# Side-chain swaps in a nanobody designed against a nucleotidyltransferase-like protein

The target was a nucleotidyltransferase-like protein from Bacteroidia, possibly a single domain of the full protein.

Target sequence: MNKDVLFKEIVNILKKRGVEKAVLFGSFSYGKPNAESDIDLLAIKNIPEEEVRKLRIEIKKDLWVNLKSEKRAFDVIVDSEARMRRRIALGDKFYDEILNKGKILYEQ

Starting binder, a 116-residue nanobody (VHH): QLQLVESGGGLVQAGGSMRLSCAASGTIRVVSNGWHRQAPGKQRELVAKIIFSFTYYDDSVKGRFTISRDNTKNTVYLQMNSLKVEDTAVYYCAARELGNVDADYWGQGTQVTVSS

The two are predicted to dock like this:
Amino acid sequence: MNKDVLFKEIVNILKKRGVEKAVLFGSFSYGKPNAESDIDLLAIKNIPEEEVRKLRIEIKKDLWVNLKSEKRAFDVIVDSEARMRRRIALGDKFYDEILNKGKILYEQ
Amino acid sequence: QLQLVESGGGLVQAGGSMRLSCAASGTIRVVSNGWHRQAPGKQRELVAKIIFSFTYYDDSVKGRFTISRDNTKNTVYLQMNSLKVEDTAVYYCAARELGNVDADYWGQGTQVTVSS
């Protein structure tokens, strides 16, 4: 599967789960990925923080089921809109790197 | 196909202001917007970027430049105040198509010249 098709399928999977904002980070965004590189994703949805873990599990399952032919690991970070905004306001270095260097997949 | 059309460049005196616009056309959804600049003999550098509702600025322009986006017009702006001679460059807007991670789309560039 070429990269354009792969990332369009990733976007479709995330949208079906109601993810509102998605960012690609890590080597696929600002490095030189190889055949063994993970795909690093940030997924944001306006939900209560206690629901984030369940959403993360569901997204990882959907990615595995629909994209297992890629034979590639997915590292998915899921956060609520509220927690993302708090971490950014506090100067979180992880969010600073992702927003500075990351590639937006989509924003609703 | 995504097309970016920059406007607003020109000649301005140091200390002056200028506003650049970048309109995206077509049916393609733009997922990131940024302004870059390239001075003669230098590499193209990021000036400002807008992601979701958050902005990032190069230190050399922080406090003087403001990036903003009007999603209803699919247009991004760069307001440049307190311009300095060292801001002289060709300014390019950049955008990324939804799901396309390999390449940014670039405008043709607009010359900004700041005279002392």
């Amino acid at each position: 599967m070429n990269k354009d098709v792969l990332f369009k399928e990733i976007v479709n999977i995330l949208k079906k789960r109601g993810v509102e904002k998605a960012v690609l980070f890590g080597s696929f965004s600002y490095g030189k990925p190889n055949a063994e590189s993970d795909i690093d994703l940030l997924a944001i949805k306006n939900i209560p923080e206690e629901e984030v873990r369940k959403l993360r599990i569901e997204i990882k399952k959907d990615l595995w089921v629909n994209l297992k032919s890629e034979k590639r690991a997915f590292d998915v970070i899921v956060d609520s809109e509220a927690r993302m905004r708090r971490r950014i306001a506090l100067g979180d270095k992880f969010y600073d790197e992702i927003l500075n260097k990351g590639k937006i997949l989509y924003e609703q | 196909q995504l097309q970016l059309v920059e406007s607003g460049g020109g000649l301005v005196q140091a200390g002056g202001s200028m506003r650049l616009s970048c309109a995206a056309s077509g049916t393609i959804r733009v997922v990131s917007n940024g302004w870059h600049r390239q001075a003669p003999g230098k590499q193209r550098e990021l000036v400002a970027k807008i992601i979701f509702s958050f902005t990032y600025y190069d230190d050399s322009v922080k406090g003087r430049f403001t990036i903003s986006r009007d999603n209803t017009k699919n247009t991004v702006y760069l307001q440049m105040n307190s311009l300095k001679v060292e801001d002289t460059a060709v300014y390019y807007c950049a955008a990324r198509e939804l799901g396309n991670v390999d390449a940014d789309y670039w405008g043709q560039g607009t010359q900004v010249t700041v005279s002392s």

The site combined target strands, including Lys21 to Leu24, Ile44 and Lys103 to Glu107, with helical target residues such as Lys3, Phe7, Glu81, Arg85, Ile88, Asp96 and Leu99. Numbering is sequential along each chain and follows no antibody scheme. Residues not labelled as the target's belong to the binder.

All structures and binding effects described here were computed, not observed. Each variant was made from the best design so far, called the parent.

## Contacts across the three CDR loops

With Arg29Glu, Val31Phe, Phe52Lys and Asp102Glu installed, variant 1 was predicted to be an inferior binder. In the parent, Val31 of CDR1 lay against target Ile104 and Tyr106, Phe52 of CDR2 covered target Lys21, Val23, Ile104 and Glu107, and Asp102 of CDR3 formed a salt bridge with target Lys3. The variant could not be placed reliably on the target. A charge on the largely nonpolar patch beneath position 52 may have outweighed any relief from removing Arg29 near the like-charged target Lys15.

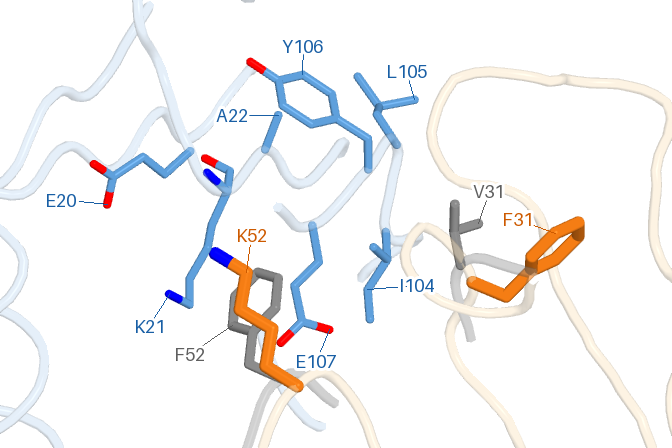
Phe52Lys and Val31Phe laid onto the parent's pose, with old side chains in gray, new ones in orange and target residues, including Lys21, Ile104 and Tyr106, in blue. Here and below, any dashes link polar atoms that lie close in one sampled model; the text follows the consensus of the predictions, so the two can differ.

Variant 2, carrying Ser32Tyr, Lys49Arg, Arg96Gly and Gly99Ser, was modelled to bind about as strongly as the parent, which was retained. Arg49 kept the lysine's hydrogen bonds to the backbone of target Asn100 and Gly102 and also reached that of target Leu99. Gly96 removed a like-charge pairing with target Lys103 but gave up the packing there, while Tyr32 and Ser99 only grazed the target. Small gains and losses may have cancelled.

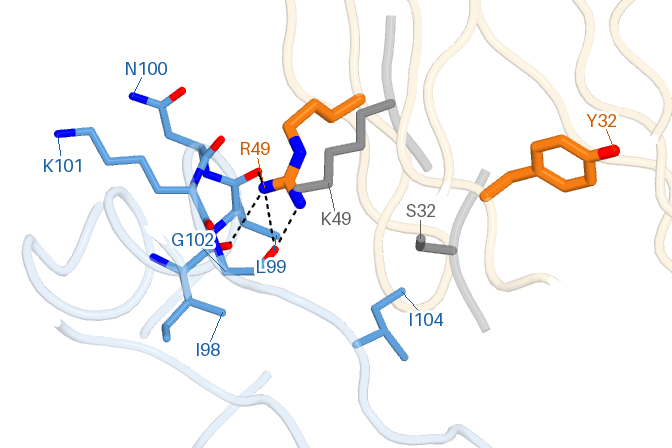
Lys49Arg and Ser32Tyr beside target Leu99, Asn100, Gly102 and Ile104.

Variant 3 made a single swap in CDR1, Ser32Arg, and the computed outcome was a decline in binding. Ser32 had no stable target contact to lose, and the variant gave no dependable pose, so the contacts did not explain the result.

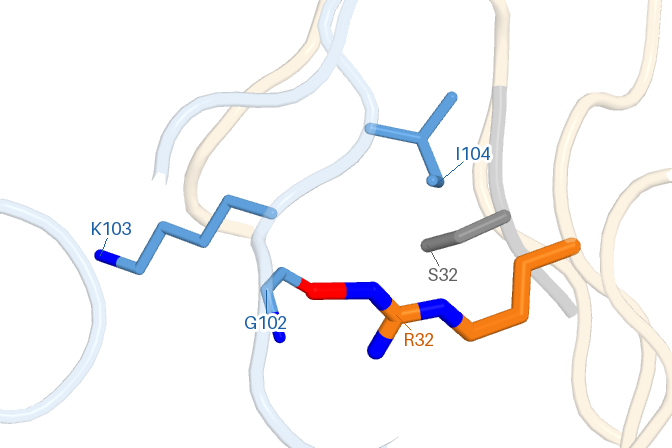
Ser32Arg near target Gly102, Lys103 and Ile104.

Introducing Ile51Gln, Arg96Gln, Leu98Gln and Gly99Leu in variant 4 lowered the predicted affinity. Ile51 had rested on target Leu99 and Ile104, and Leu98 on target Tyr106. No clear binding mode emerged. Polar amides probably suited these hydrophobic contacts poorly, although replacing Gly99 could also have restricted the CDR3 backbone.

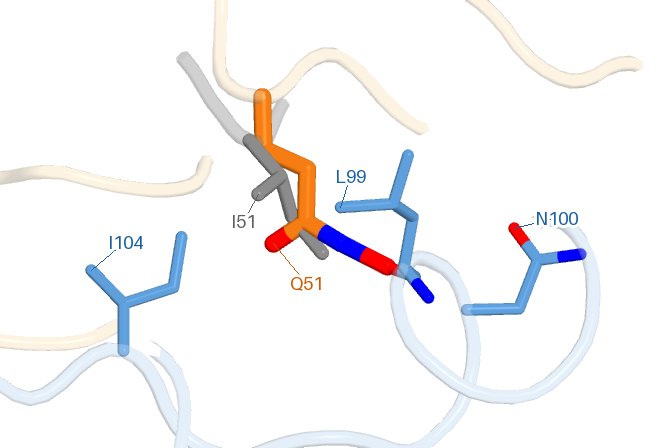
Ile51Gln with target Leu99, Asn100 and Ile104.

With Val31Phe, Arg96Gln, Leu98Met and Asp102Thr installed, variant 5 was predicted to be a superior binder and became the parent. Gln96 kept the contact with target Lys103 without arginine's positive charge and added a hydrogen bond to the backbone of target Ile104. Phe31 met target Ile104 and Glu107, Met98 stayed on target Tyr106, and Thr102 gave up the salt bridge to target Lys3.

Elsewhere, Phe52 reached target Ile44, and Ser53 and Phe54 engaged target Glu81. Trading repulsion for a hydrogen bond at position 96 was a plausible contribution, but no swap was isolated.

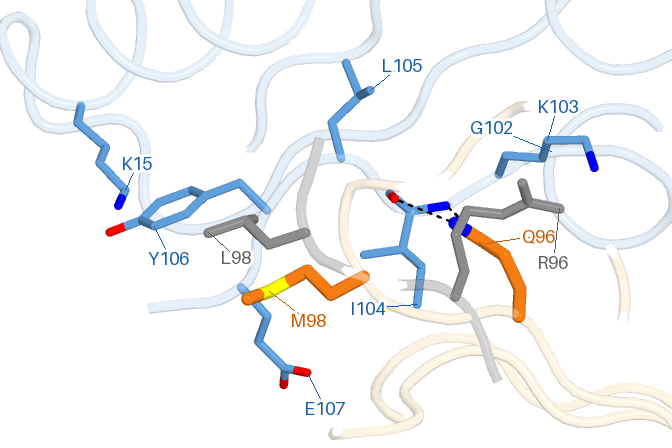
Arg96Gln and Leu98Met along target Lys103, Ile104 and Tyr106.

## CDR2 between the target's strands and helices

Variant 6, carrying Phe31Gln, Phe52Pro, Ser53Gly and Tyr56Arg, was modelled to bind far less strongly than the parent. The swaps removed aromatic rings from the target's strands and from target Asn100, along with the Ser53 hydroxyl that bonded to target Glu81 and Arg85. The resulting pose was uncertain. Adjacent proline and glycine residues may also have reshaped CDR2.

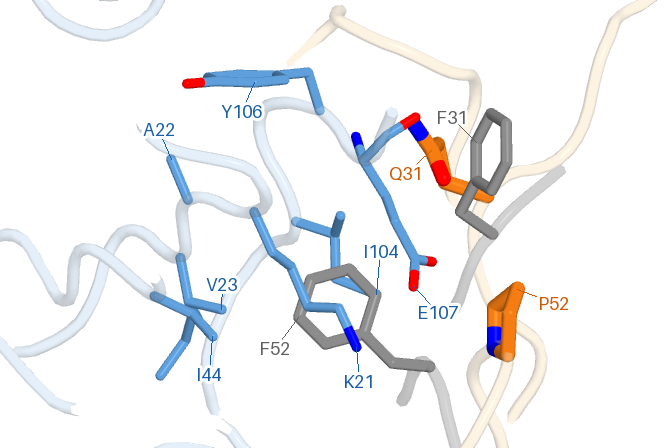
Phe52Pro and Phe31Gln with target Lys21, Val23, Ile44 and Ile104.

The only change in variant 7 was Phe54Lys, and the computed outcome was a decline in binding. Phe54 had lain across target Glu81, Met84, Arg85, Ile88 and Leu99. Lysine still touched target Ile88 and Leu99 and formed a salt bridge with target Asp96, but it left the rest, and Ser53 lost its bond to target Glu81. Neither the ion pair nor new contacts from Phe52 and Tyr56 appeared to replace a broad ring against the helices.

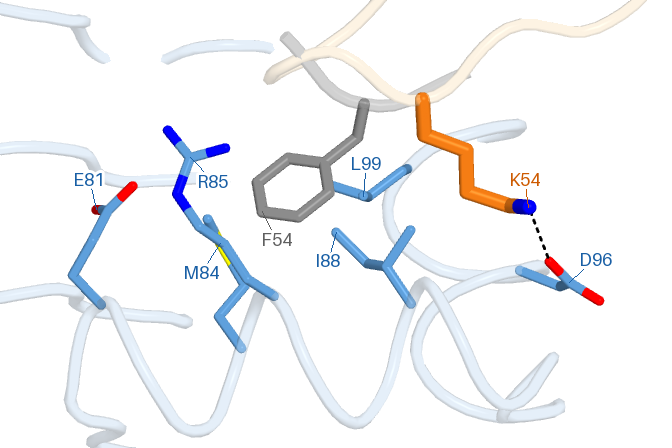
Phe54Lys among target Met84, Arg85, Ile88, Asp96 and Leu99.

Introducing Phe31Leu, Phe54Glu, Thr55Ile and Asp104Val in variant 8 sharply lowered the predicted affinity. Glu54 retained only target Ile88, and the Ser53 side chain lost its bonds to target Glu81 and Arg85. Leu31 kept target Ile104 but not Glu107, Ile55 made no lasting contact, and Val104 forfeited a salt bridge with target Lys103. A carboxylate probably fitted poorly on a nonpolar surface flanked by target Glu81 and Asp96, though the other swaps could have shared the cost.

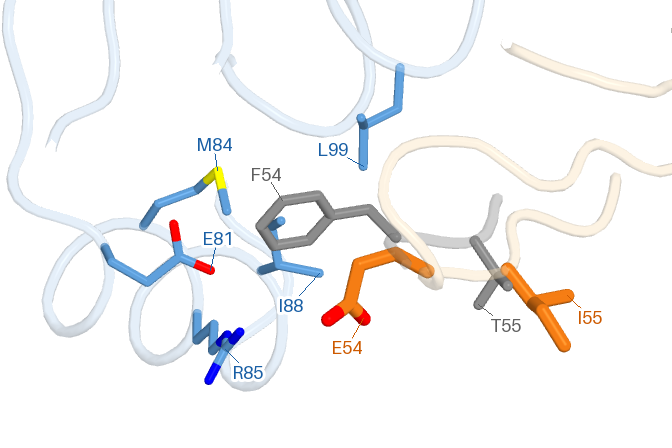
Phe54Glu and Thr55Ile beside target Glu81, Arg85, Ile88 and Leu99.

With Phe31Tyr, Phe52His, Phe54Tyr and Met98Leu installed, variant 9 was predicted to be a far inferior binder. Each phenylalanine became a more polar ring, and the complex had no trustworthy arrangement. Aromatic character alone may have been insufficient against target Val23, Leu99 and Ile104, since burying a hydroxyl or imidazole without a hydrogen-bond partner is costly.

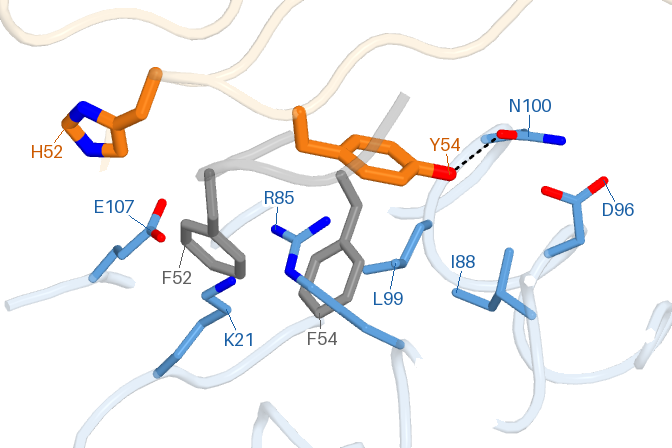
Phe54Tyr and Phe52His with target Lys21, Arg85, Leu99 and Glu107.

Variant 10, carrying Phe31Leu, Ser32Phe, Phe52His and Gly99Arg, was modelled to bind much less strongly than the parent. All the replaced residues had contacted target Ile104, with Gly99 doing so through a hydrogen bond between backbones. The variant's position on the target was unresolved. Bulk at positions 32 and 99 may have crowded this strand, while histidine again made position 52 more polar.

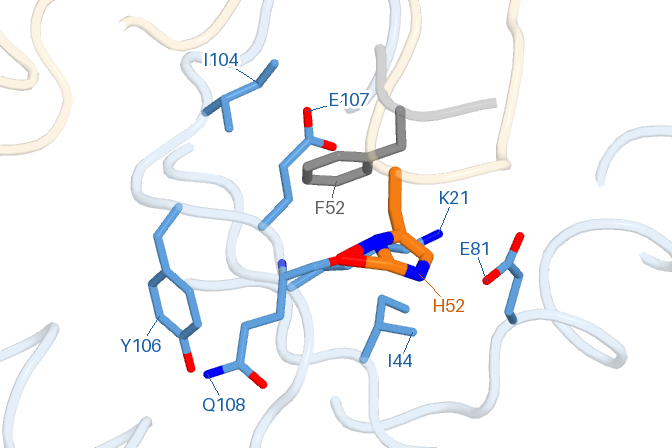
Phe52His near target Lys21, Ile44, Ile104 and Glu107.

Variant 11 combined Phe54Leu with Met98Leu, and the computed outcome was a decline in binding. Leu54 preserved most of the ring's helical contacts but did not reach target Ile88. Leu98 left target Tyr106 and only brushed target Ile104, with which Ser32 also lost contact. Both swaps conserved hydrophobicity, suggesting that reach and shape mattered at one or both positions.

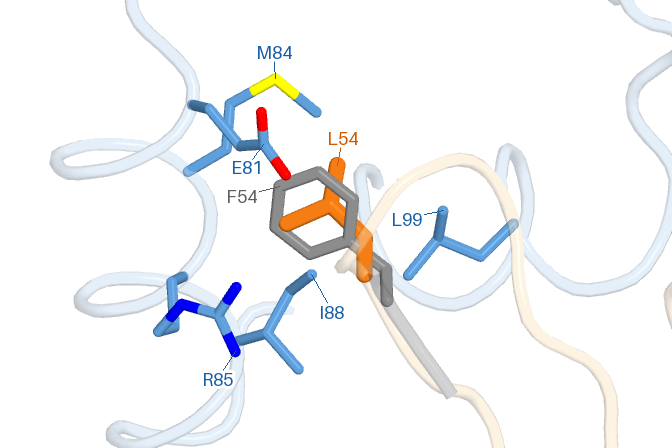
Phe54Leu with target Glu81, Met84, Arg85, Ile88 and Leu99.

Introducing Phe52Tyr, Phe54Arg, Gln96Ile and Glu97Val in variant 12 greatly lowered the predicted affinity. No convincing pose was obtained. Glu97 had made no persistent contact, but Ile96 could not supply glutamine's hydrogen bond to target Ile104. Arg54 brought positive charge to a position beside target Arg85, and Tyr52 added a hydroxyl at the strand patch. Any of these could have contributed.

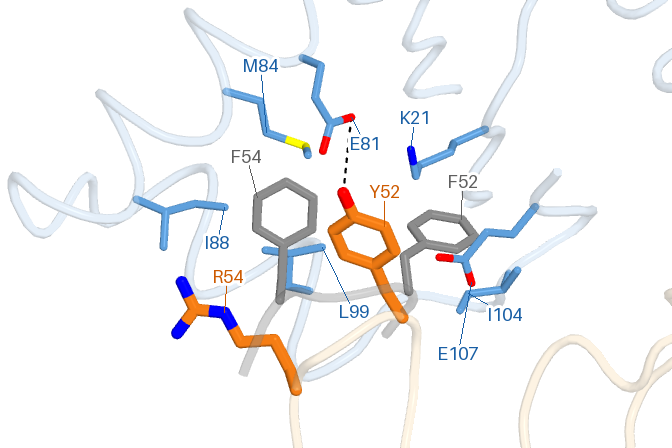
Phe52Tyr and Phe54Arg with target Lys21, Met84, Ile88 and Ile104.

## The surface around target Gly102 and its flanks

With Ile51Met installed, variant 13 was predicted to be a superior binder and became the parent. Methionine kept isoleucine's contacts with target Leu99 and Ile104 and extended to target Val23 and Gly102. Its longer, unbranched chain probably filled the space between helix and strands more completely while remaining nonpolar. The gain belonged to this swap alone, and came although Phe31 lost contact with target Glu107 and Ser32 with target Ile104.

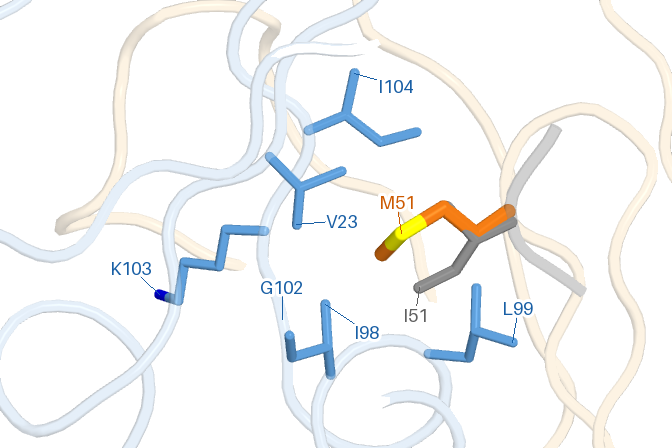
Ile51Met among target Val23, Leu99, Gly102 and Ile104.

Variant 14, carrying Ser53Lys, Phe54Leu, Gln96Trp and Met98Ser, was modelled to bind far less strongly than the parent. Its placement was unreliable, leaving only the parent's contacts as a guide. Lys53 replaced a hydrogen-bond partner of target Arg85 with a potentially repelling charge, next to a smaller side chain at position 54. In CDR3, Trp96 removed the amide bonded to target Ile104, and Ser98 was probably too short to cover target Ile104 and Glu107 as methionine had.

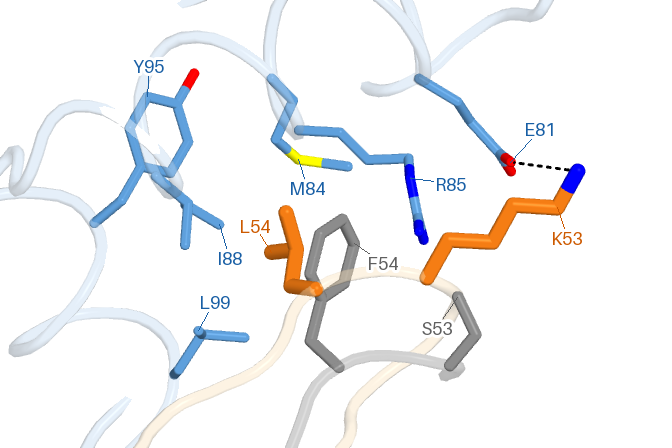
Phe54Leu and Ser53Lys beside target Glu81, Arg85, Ile88 and Leu99.

Variant 15 paired Ser32Gln with Thr102Asp, and the computed outcome was an improvement in binding, so it became the parent. Thr102 had only skimmed target Lys3 and Asp4, whereas aspartate restored the starting design's salt bridge to target Lys3. Gln32, like the serine, made no stable contact. Tyr56 gained hydrogen bonds to target Asp96, while Lys49 lost its bond to target Gly102 and Asp104 its salt bridge to target Lys103. The restored ion pair was the simplest explanation, but an indirect effect of Gln32 could not be excluded.

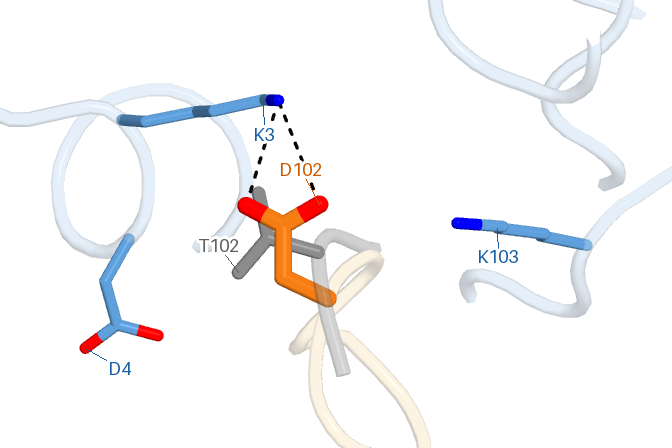
Thr102Asp with target Lys3, Asp4 and Lys103.

Introducing Met51Gln in variant 16 lowered the predicted affinity. Glutamine formed hydrogen bonds to the backbone of target Leu99 and Gly102 and still touched target Ile104, but lost target Val23 and Lys103. Because the two side chains are similar in length, the result suggested that nonpolar packing was worth more here than hydrogen bonds from an amide that had to shed water.

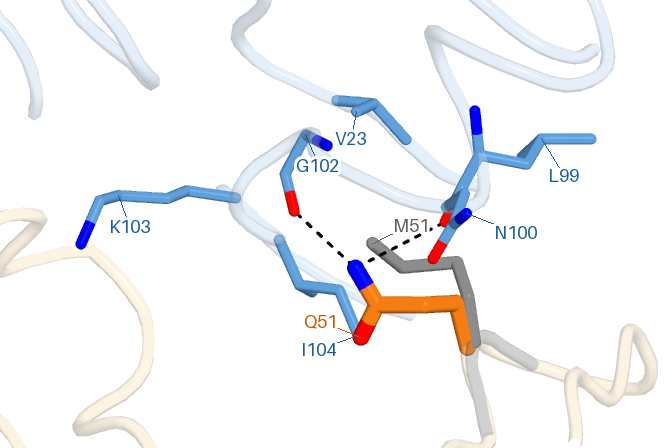
Met51Gln among target Val23, Leu99, Gly102 and Ile104.

## The strand face and neighbouring helices

With Phe52Trp and Val101Asp installed, variant 17 was predicted to be a far inferior binder. Val101 had nestled against target Lys3, Phe7, Leu24 and Lys103, and the variant adopted no well-defined pose. Aspartate beside target Phe7 and Leu24 was probably unfavorable despite the nearby lysines, and tryptophan may have been too large for the space Phe52 occupied.

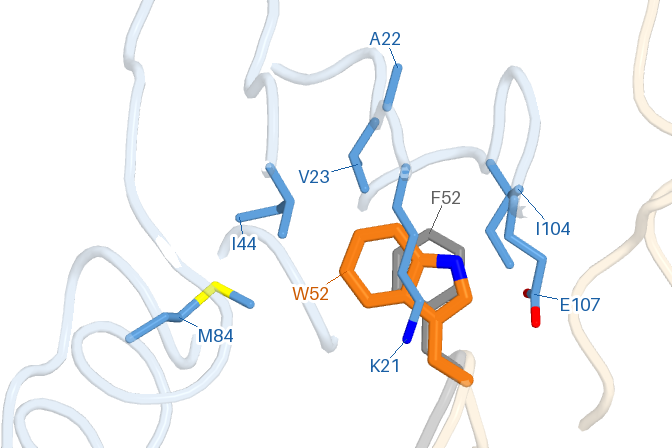
Phe52Trp with target Lys21, Val23, Ile44 and Ile104.

Variant 18, carrying Lys49Ala, Phe54Arg, Tyr56Leu and Asp102Pro, was modelled to bind much less strongly than the parent. The swaps removed the groups that bonded Lys49 to target Asn100, Tyr56 to target Asp96 and Asp102 to target Lys3, together with the ring at position 54. No credible complex resulted, and the cost could not be divided among these losses.

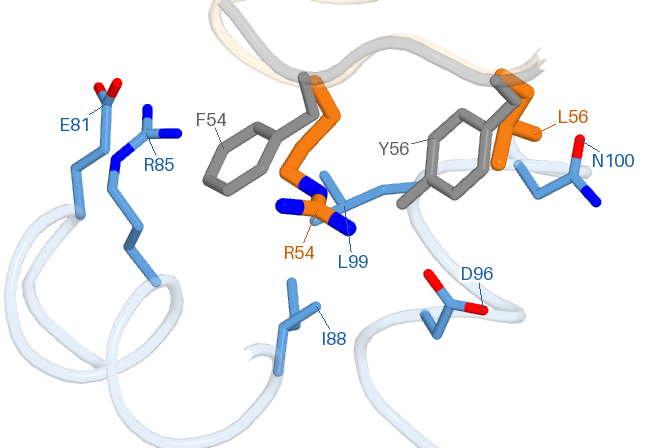
Phe54Arg and Tyr56Leu laid onto the parent's pose, near target Arg85, Ile88, Asp96 and Asn100.

The sole swap in variant 19 was Phe52Met, and the computed outcome was a large decline in binding. Methionine still met target Lys21, Val23, Ile44 and Glu107 but no longer touched target Ile104. A flexible chain apparently could not replace the flat, rigid ring spanning these strands. This agreed with the poorer predictions for every other variant that replaced Phe52.

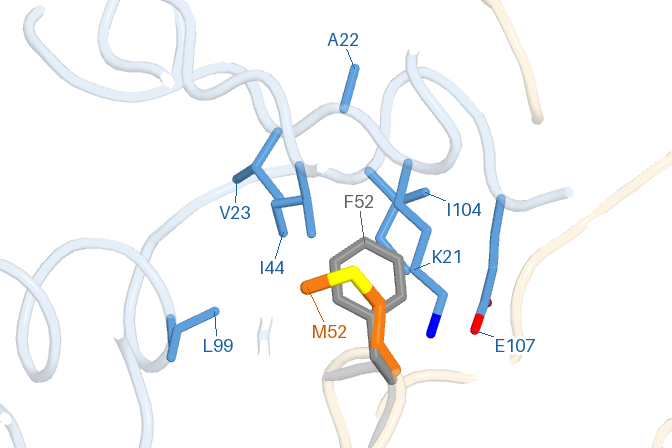
Phe52Met with target Lys21, Val23, Ile44, Ile104 and Glu107.

## The interface as a whole

The best design was variant 15, which differed from the start by Val31Phe, Ser32Gln, Ile51Met, Arg96Gln and Leu98Met. It was predicted to bind far better than the starting nanobody, with moderate confidence in the modelled interface.

Final sequence: QLQLVESGGGLVQAGGSMRLSCAASGTIRVFQNGWHRQAPGKQRELVAKIMFSFTYYDDSVKGRFTISRDNTKNTVYLQMNSLKVEDTAVYYCAAQEMGNVDADYWGQGTQVTVSS

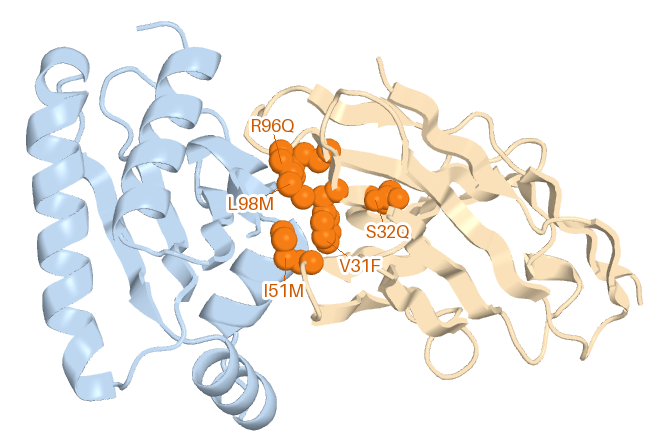
The whole final complex, with the target in pale blue, the binder in pale orange and side chains that differ from the start as orange spheres.

The predictions favored a hydrophobic core in CDR2, where single swaps gave the clearest evidence. That core comprised a long nonpolar methionine at position 51, reaching target Val23, Leu99 and Ile104, a phenylalanine at 52 across the target's strands, and another at 54 against its helices. Phe31 and Met98 on target Ile104, and Val101 on target Phe7 and Leu24, extended the nonpolar surface, although these positions were only varied alongside others.

Around the core, and also on the evidence of combined swaps, the predictions favored a neutral hydrogen-bonding glutamine at 96 beside target Lys103 and an aspartate at 102 facing target Lys3. The best design also kept Ser53 bonded to target Glu81 and Arg85, Tyr56 to target Asp96, and Gly99 to the backbone of target Leu105.

The predictions disfavored a polar amide at 51, charge at 54, arginine at 32 and every tested replacement of Phe52. At positions 51 and 54, they favored keeping close nonpolar packing over exchanging it for a new hydrogen bond or salt bridge.